# Side-chain substitutions in a minibinder against Protein NATD1

Target sequence, Protein NATD1 from Acanthomorphata (possibly a single domain): FTYKCPLKYFPDSRLTVKHDRPNRRFTVSPGSEADCAVLLYRFTGEKEVDLISTYVPETFRGRGVAALLSRAAMEFLLEENLKAHISCWYIKKYIRDNPQQRYEQRVID

Starting minibinder sequence, 78 residues: NNQIIISIKILIYYYIILTLARGGEIRLARRYFREMIRDIQEDLERRAEESGDDDAAEAAGNPEFYIATLALAKLLQQ

The predicted pose of the binder on its target:
């Protein structure tokens, strides 16, 4: 009902990250495109990307969404055998706060 | 005011990058784009440190920075 009357917007019990490859972004949405959290990247070479920026709308804050996006991006690097420049300060923090050799090996200056 | 200064910088970067890209100077436009991103990220990090909020990326500041970044990233992806 409030959970899902036709009105809604809801919730958090199902935050999943979608990888929008054509637009070079990872997104998390509660069902509205206008209100997505986003991680942007771009290719800087054949096996090289720049993880540019993370944006979380104010209404999504406090739910761990930026960390979820960061994890998805790092797993993408592993799956695709990519190296990455990390321009986004939050992703740098995520890697520092969650040290894994497999992630750190993907980071280039 | 630091927020006003960074907003002015982003506006200047946006026009420079757009002008260079339209003029065929794609490599130079990409260099300015990287510098713009660096300035944005430094500003966001500083604000997070001042606020003590560990979710600073989730509290990411001006949505206009995101919109400008997205538009320029798409333009330069070619």
């Amino acid at each position: 009902f409030t959970y899902k009357c036709p009105l809604k917007y809801f919730p958090d019990s199902r935050l999943t990250v979608k990888h929008d490859r054509p637009n070079r972004r990872f997104t998390v949405s509660p069902g509205s495109e206008a209100d997505c959290a986003v991680l942007l990247y771009r290719f800087t070479g054949e096996k090289e990307v720049d993880l540019i920026s993370t944006y979380v709308p104010e209404t999504f804050r406090g739910r761990g969404v930026a960390a979820l996006l960061s994890r998805a991006a790092m797993e993408f690097l592993l799956e695709e055998n990519l190296k990455a420049h990390i321009s986004c300060w939050y992703i740098k923090k995520y890697i520092r706060d969650n040290p894994q050799q497999r992630y750190e090996q993907r980071v280039i200056d | 005011n630091n927020q006003i200064i960074i907003s002015i910088k982003i506006l200047i970067y946006y026009y420079i990058i757009l002008t260079l890209a339209r003029g065929g100077e794609i490599r130079l436009a990409r260099r300015y784009f990287r510098e713009m991103i660096r300035d944005i990220q430094e500003d966001l990090e500083r604000r997070a440190e001042e606020s003590g909020d560990d979710d600073a990326a989730e509290a990411a500041g001006n949505p206009e920075f995101y919109i400008a970044t997205l538009a320029l990233a798409k333009l330069l992806q070619q």

The site combined a strand surface, bearing target V38, L40, R42, I52 and Y55, with a loop and helix around target W89. Binder helix 2 initially ran from target R42 to W89, while helix 3 covered target V38, L40, Y55 and V56. All structures and binding effects described here were computed, not measured.

Each round tested one substitution on the template, meaning the best design up to that point.

## Helix 2 and the binder's tail

In round 1, with I37Q, predicted binding weakened sharply. Binder I37 had rested against target I52, and the variant could not be placed reliably on the target. A polar amide was probably a poor partner for that aliphatic side chain.

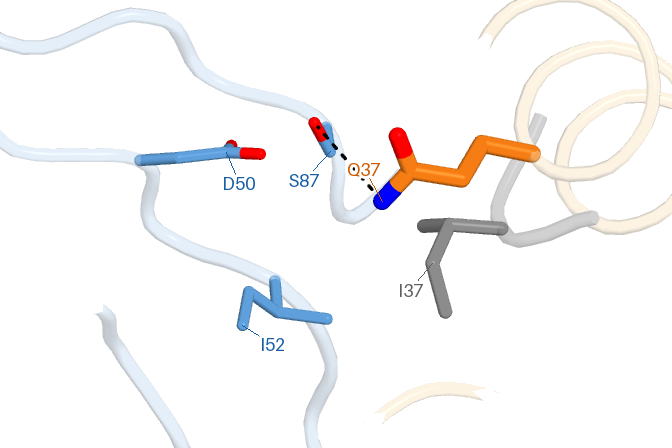
I37Q beside target D50, I52 and S87, with the old side chain in gray, the new one in orange and target residues in blue. Here and below, any dashes link polar atoms that lie close in one sampled model; the text counts only contacts that most of the models share.

In round 2, Q41Y likely made the binder much looser than the template. Binder Q41 had lain against target S87, C88 and W89 and hydrogen-bonded to the W89 backbone. No dependable binding mode emerged with tyrosine, whose rigid ring may have been unable to fit there and reproduce the bond.

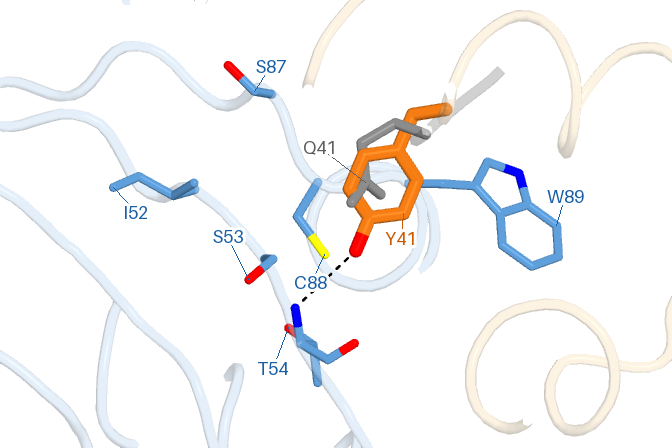
Q41Y among target I52, S53, T54, S87, C88 and W89.

Incorporating Q77W in round 3 reduced predicted affinity. Q77, in the binder's tail, had only grazed target R24, R42 and F43. Tryptophan settled against target R42, and binder R30 no longer lay near that like charge. These apparently favorable changes did not explain the loss.

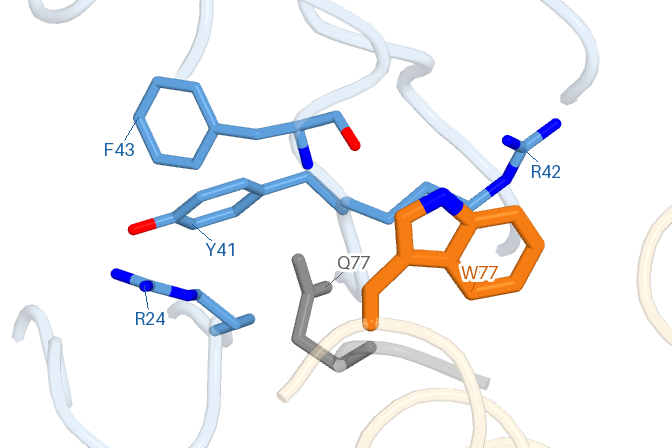
Q77W near target R24, Y41, R42 and F43.

The computed effect of I37Y in round 4 was to weaken binding greatly. Whereas isoleucine had met target I52, tyrosine left the binder's placement uncertain, suggesting that a bulky ring could not stand in for the aliphatic contact.

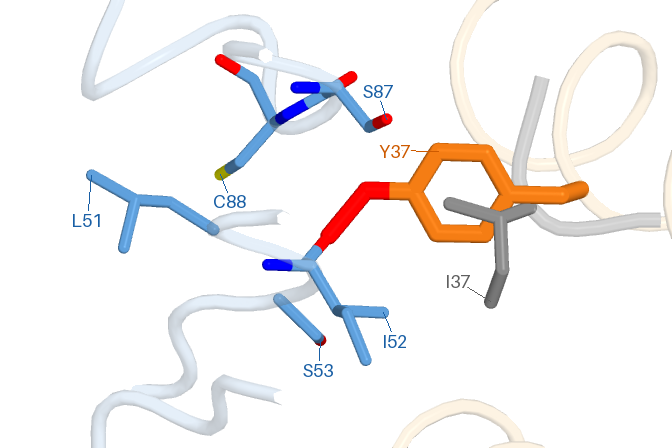
I37Y alongside target L51, I52, S53, S87 and C88.

In the I37A variant of round 5, the binder's modelled hold was far weaker. Again no reliable complex emerged, and alanine was probably too short to pack against target I52. Together, the polar, larger and smaller replacements implied that position 37 needed both hydrophobicity and a particular size.

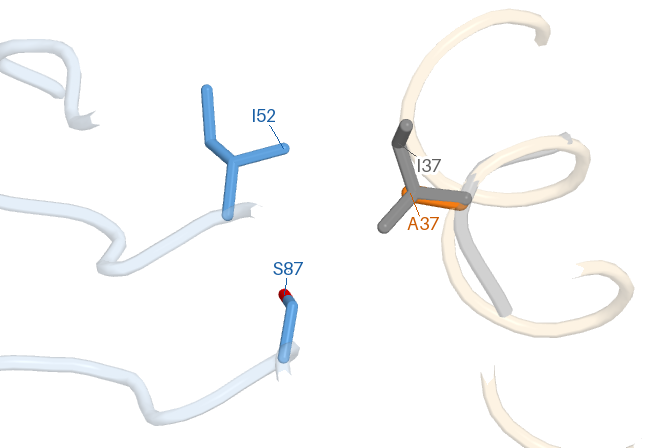
I37A, overlaid on the earlier design's pose, with target I52 and S87.

In round 6, E45I made for a much worse predicted binder. Binder E45 had lain along target W89, but the variant had no well-defined placement. Branching close to the backbone may have suited the helix or the neighboring indole poorly.

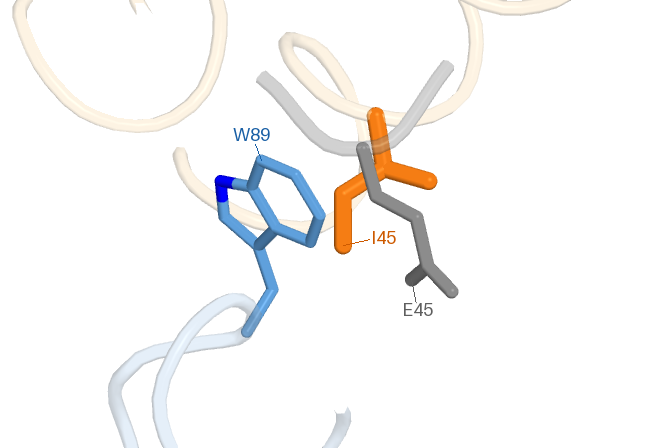
E45I next to target W89.

With R34Y in round 7, predicted binding held about steady. Tyrosine removed a positive charge near target R42, hydrogen-bonded to target R42 and D50, and leaned on the latter. However, binder F33 lost contact with target R42, and binder Q41 with target S87, possibly cancelling the benefit. The starting design remained the template.

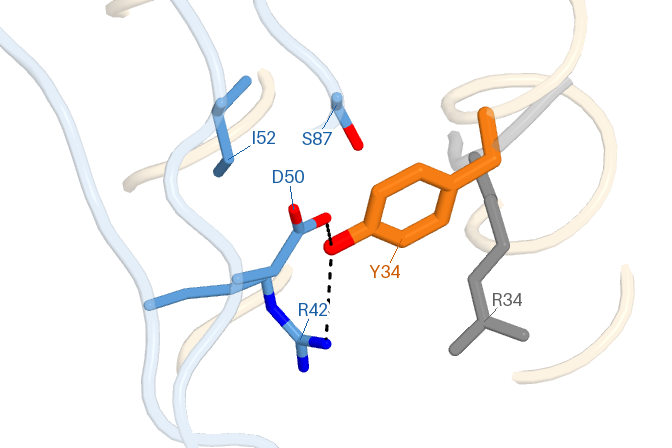
R34Y with target R42, D50, I52 and S87.

## Helix 3 and the adjoining tail

In round 8, L70F likely made the binder tighter. Leucine had contacted only target L40, whereas phenylalanine also reached target N23 and R25. Elsewhere, binder A59 met target V56, and binder Q41 stopped packing against target W89. The broader ring plausibly helped by covering more surface, since aromatic faces can lie against arginine as well as leucine. L70F was carried forward.

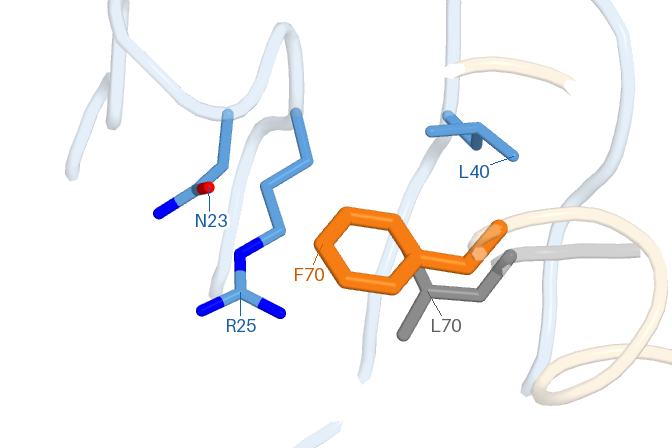
L70F beside target N23, R25 and L40.

Incorporating Q77L in round 9 lowered computed affinity. In this template, binder Q77 touched and hydrogen-bonded to target R24, while leucine found no lasting partner. Binder F65 and T69 gained contacts around target I52 and S53, but binder F33 and A59 parted from target I52 and V56, respectively. As with Q77W, separating binder R30 from target R42 did not rescue the variant. Both results suggested that this peripheral position preferred a polar side chain, and Q77 was kept.

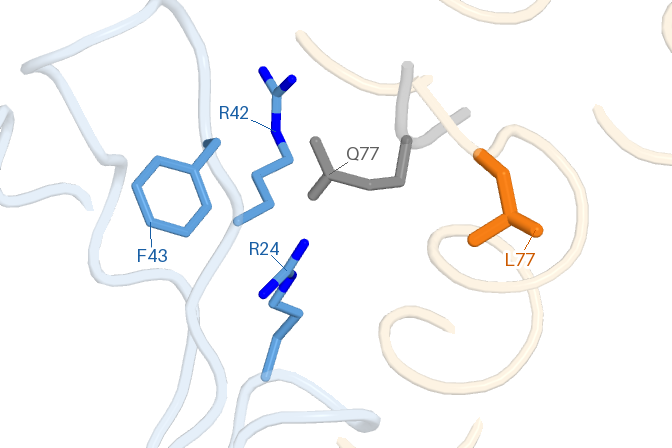
Q77L near target R24, R42 and F43.

## The surface around target W89 and Y55

The predicted effect of E58L in round 10 was to strengthen binding. Binder E58 by then sat against target A66, W89 and Y90, a largely nonpolar setting in which a carboxylate is costly to bury. Leucine kept those neighbors, added target T54 and V56, and formed a main-chain hydrogen bond with the V56 backbone.

Nearby, binder D53 formed a salt bridge with target R61, binder D55 met the same arginine, and binder A57 reached target W89. Packing was lost between binder A59 and target V56, and between binder Q77 and target R24. A better hydrophobic match probably helped seat the start of helix 3. E58L joined L70F in the template.

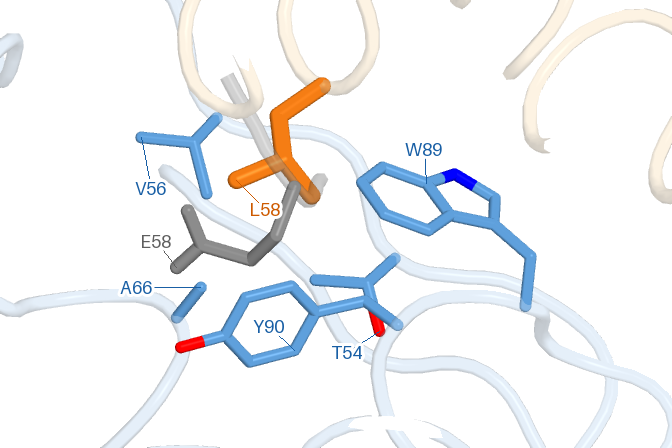
E58L among target T54, V56, A66, W89 and Y90, with the old binder overlaid on the new pose.

In the E45D variant of round 11, the binder's expected hold was much weaker. Aspartate still touched target W89 and even hydrogen-bonded to it. However, binder L58 lost target A66, binder K74 lost its hydrogen bond to target N23, and binder Q77 lost target R42. Because the charge was conserved, shorter reach or lower helix propensity was the likelier cause.

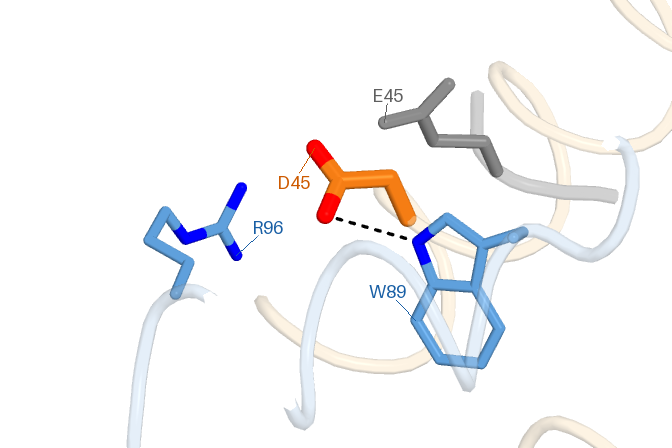
E45D with target W89 and R96.

In round 12, Y66F made for an essentially unchanged binder in the predictions. Removing the hydroxyl cost a hydrogen bond to target R25, but the ring kept target V38 and Y55 and added L40, S53 and T54. The ring thus seemed to matter more than the hydroxyl. The template retained Y66.

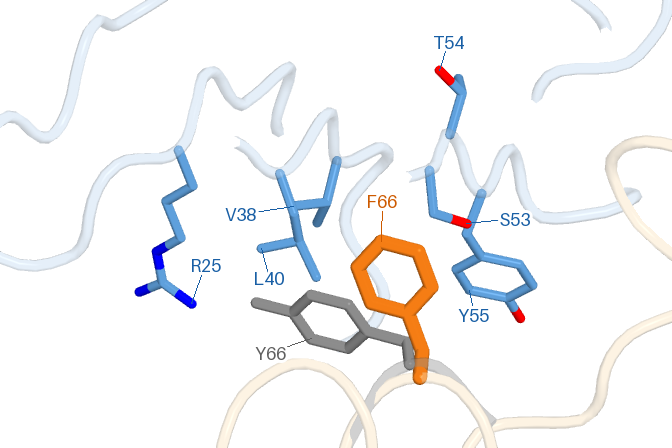
Y66F among target R25, V38, L40, S53, T54 and Y55.

With E45F in round 13, modelled binding stayed about level. Phenylalanine lay against target W89 as glutamate had, while binder D55 gained a salt bridge to target R61 and binder Q77 left target R42. Considered with isoleucine and aspartate, this suggested that position 45 depended less on charge than on adequate reach without β-branching. E45 stayed in the template.

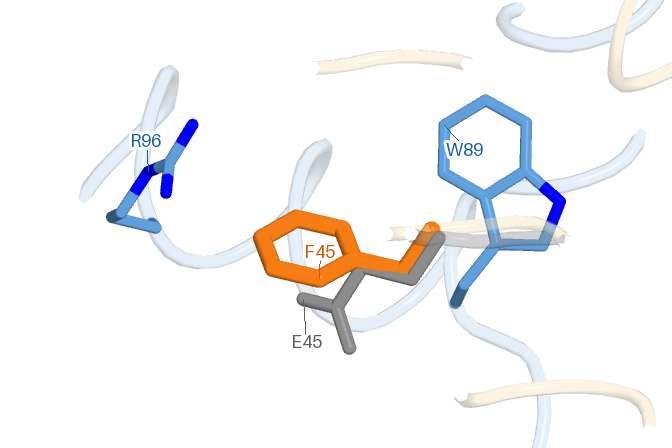
E45F beside target W89 and R96.

In round 14, P63E likely yielded a tighter binder. Proline had scarcely reached target Y55, whereas glutamate rested against it. Binder Q41 gained a hydrogen bond to the target I52 backbone, binder E45 a salt bridge to target K92, and binder A59 a contact with target P57. In exchange, binder F33, L44 and T69 lost target I52, W89 and L40, respectively. Removing proline's backbone constraint may have let the helices resettle, so the gain could not be assigned to the new side-chain contact alone. P63E was carried forward.

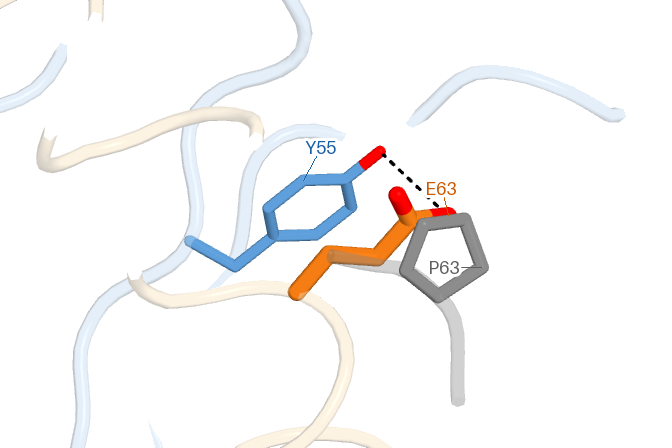
P63E next to target Y55, with the old binder overlaid on the new pose.

## Helix 3 along the target's strands

Incorporating N62G in round 15 did not appreciably alter predicted affinity. Asparagine had hydrogen-bonded to target W89 and the target T54 backbone, while glycine only brushed target T54 and Y55. Binder L58 and A59 also lost target A66 and P57, respectively. The contacts did not explain this tolerance, and N62 was retained.

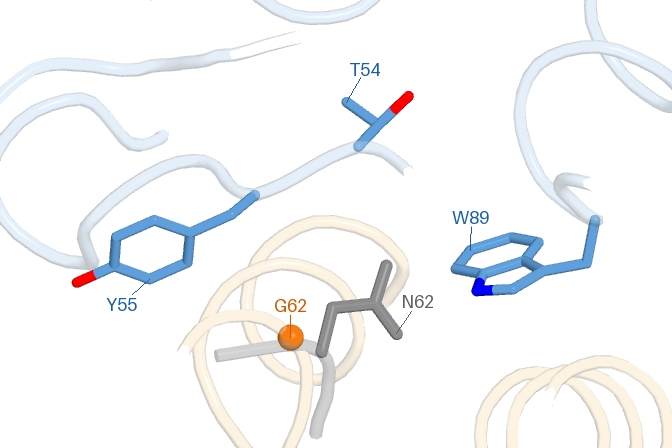
N62G near target T54, Y55 and W89.

The computed effect of A73T in round 16 was to leave binding much as it was. Alanine had made no persistent contact, and threonine merely skimmed target L40, Y41, R42 and I52, probably too lightly to matter. The substitution was not adopted.

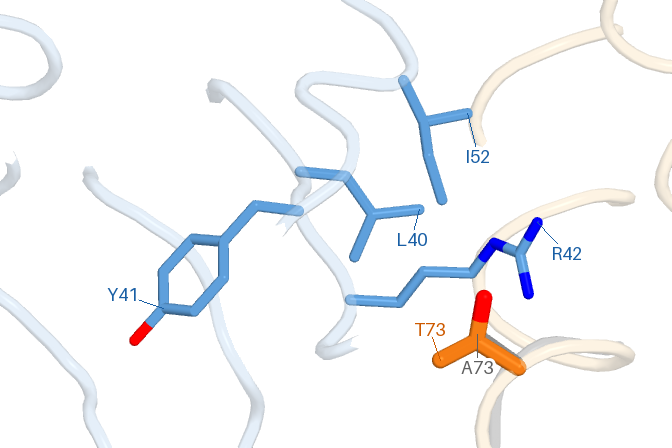
A73T with target L40, Y41, R42 and I52.

## The whole interface

The best design combined E58L, P63E and L70F. It gave a confidently modelled interface and was predicted to bind far better than the starting design.

Final sequence: NNQIIISIKILIYYYIILTLARGGEIRLARRYFREMIRDIQEDLERRAEESGDDDAALAAGNEEFYIATFALAKLLQQ

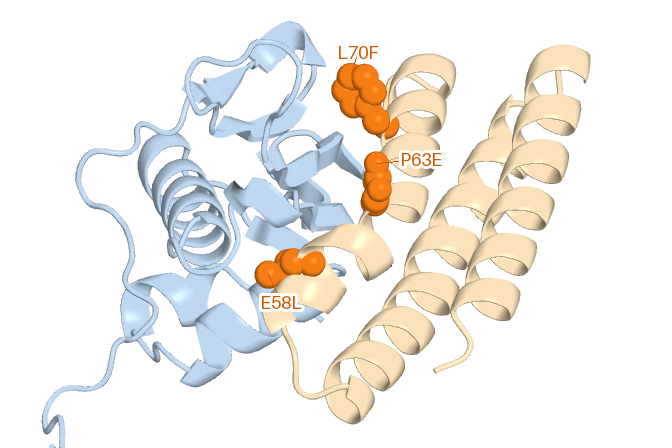
The final complex, with the target in pale blue, the binder in pale orange and the substituted side chains L58, E63 and F70 as orange spheres.

On binder helix 2, the predictions favored a medium-sized aliphatic residue at position 37 against target I52, and glutamine at 41 to hydrogen-bond with the target backbone at I52 and W89. Position 45 appeared to need a side chain long enough to lie along target W89. Glutamate and phenylalanine both served, and glutamate ultimately also paired with target K92.

On helix 3, they favored leucine at 58 among target V56, A66, W89 and Y90, glutamate over proline at 63 beside target Y55, and aromatic rings at 66 and 70 over the surface around target L40. Binder D53 and D54 supplied salt bridges to target R61 and K93, although neither was varied. Positions 34, 62 and 73 tolerated the single replacements tried, without gain.

The predictions argued against glutamine, tyrosine or alanine at binder position 37, tyrosine at 41, isoleucine or aspartate at 45, a carboxylate in the nonpolar setting of 58, and hydrophobic replacements for Q77.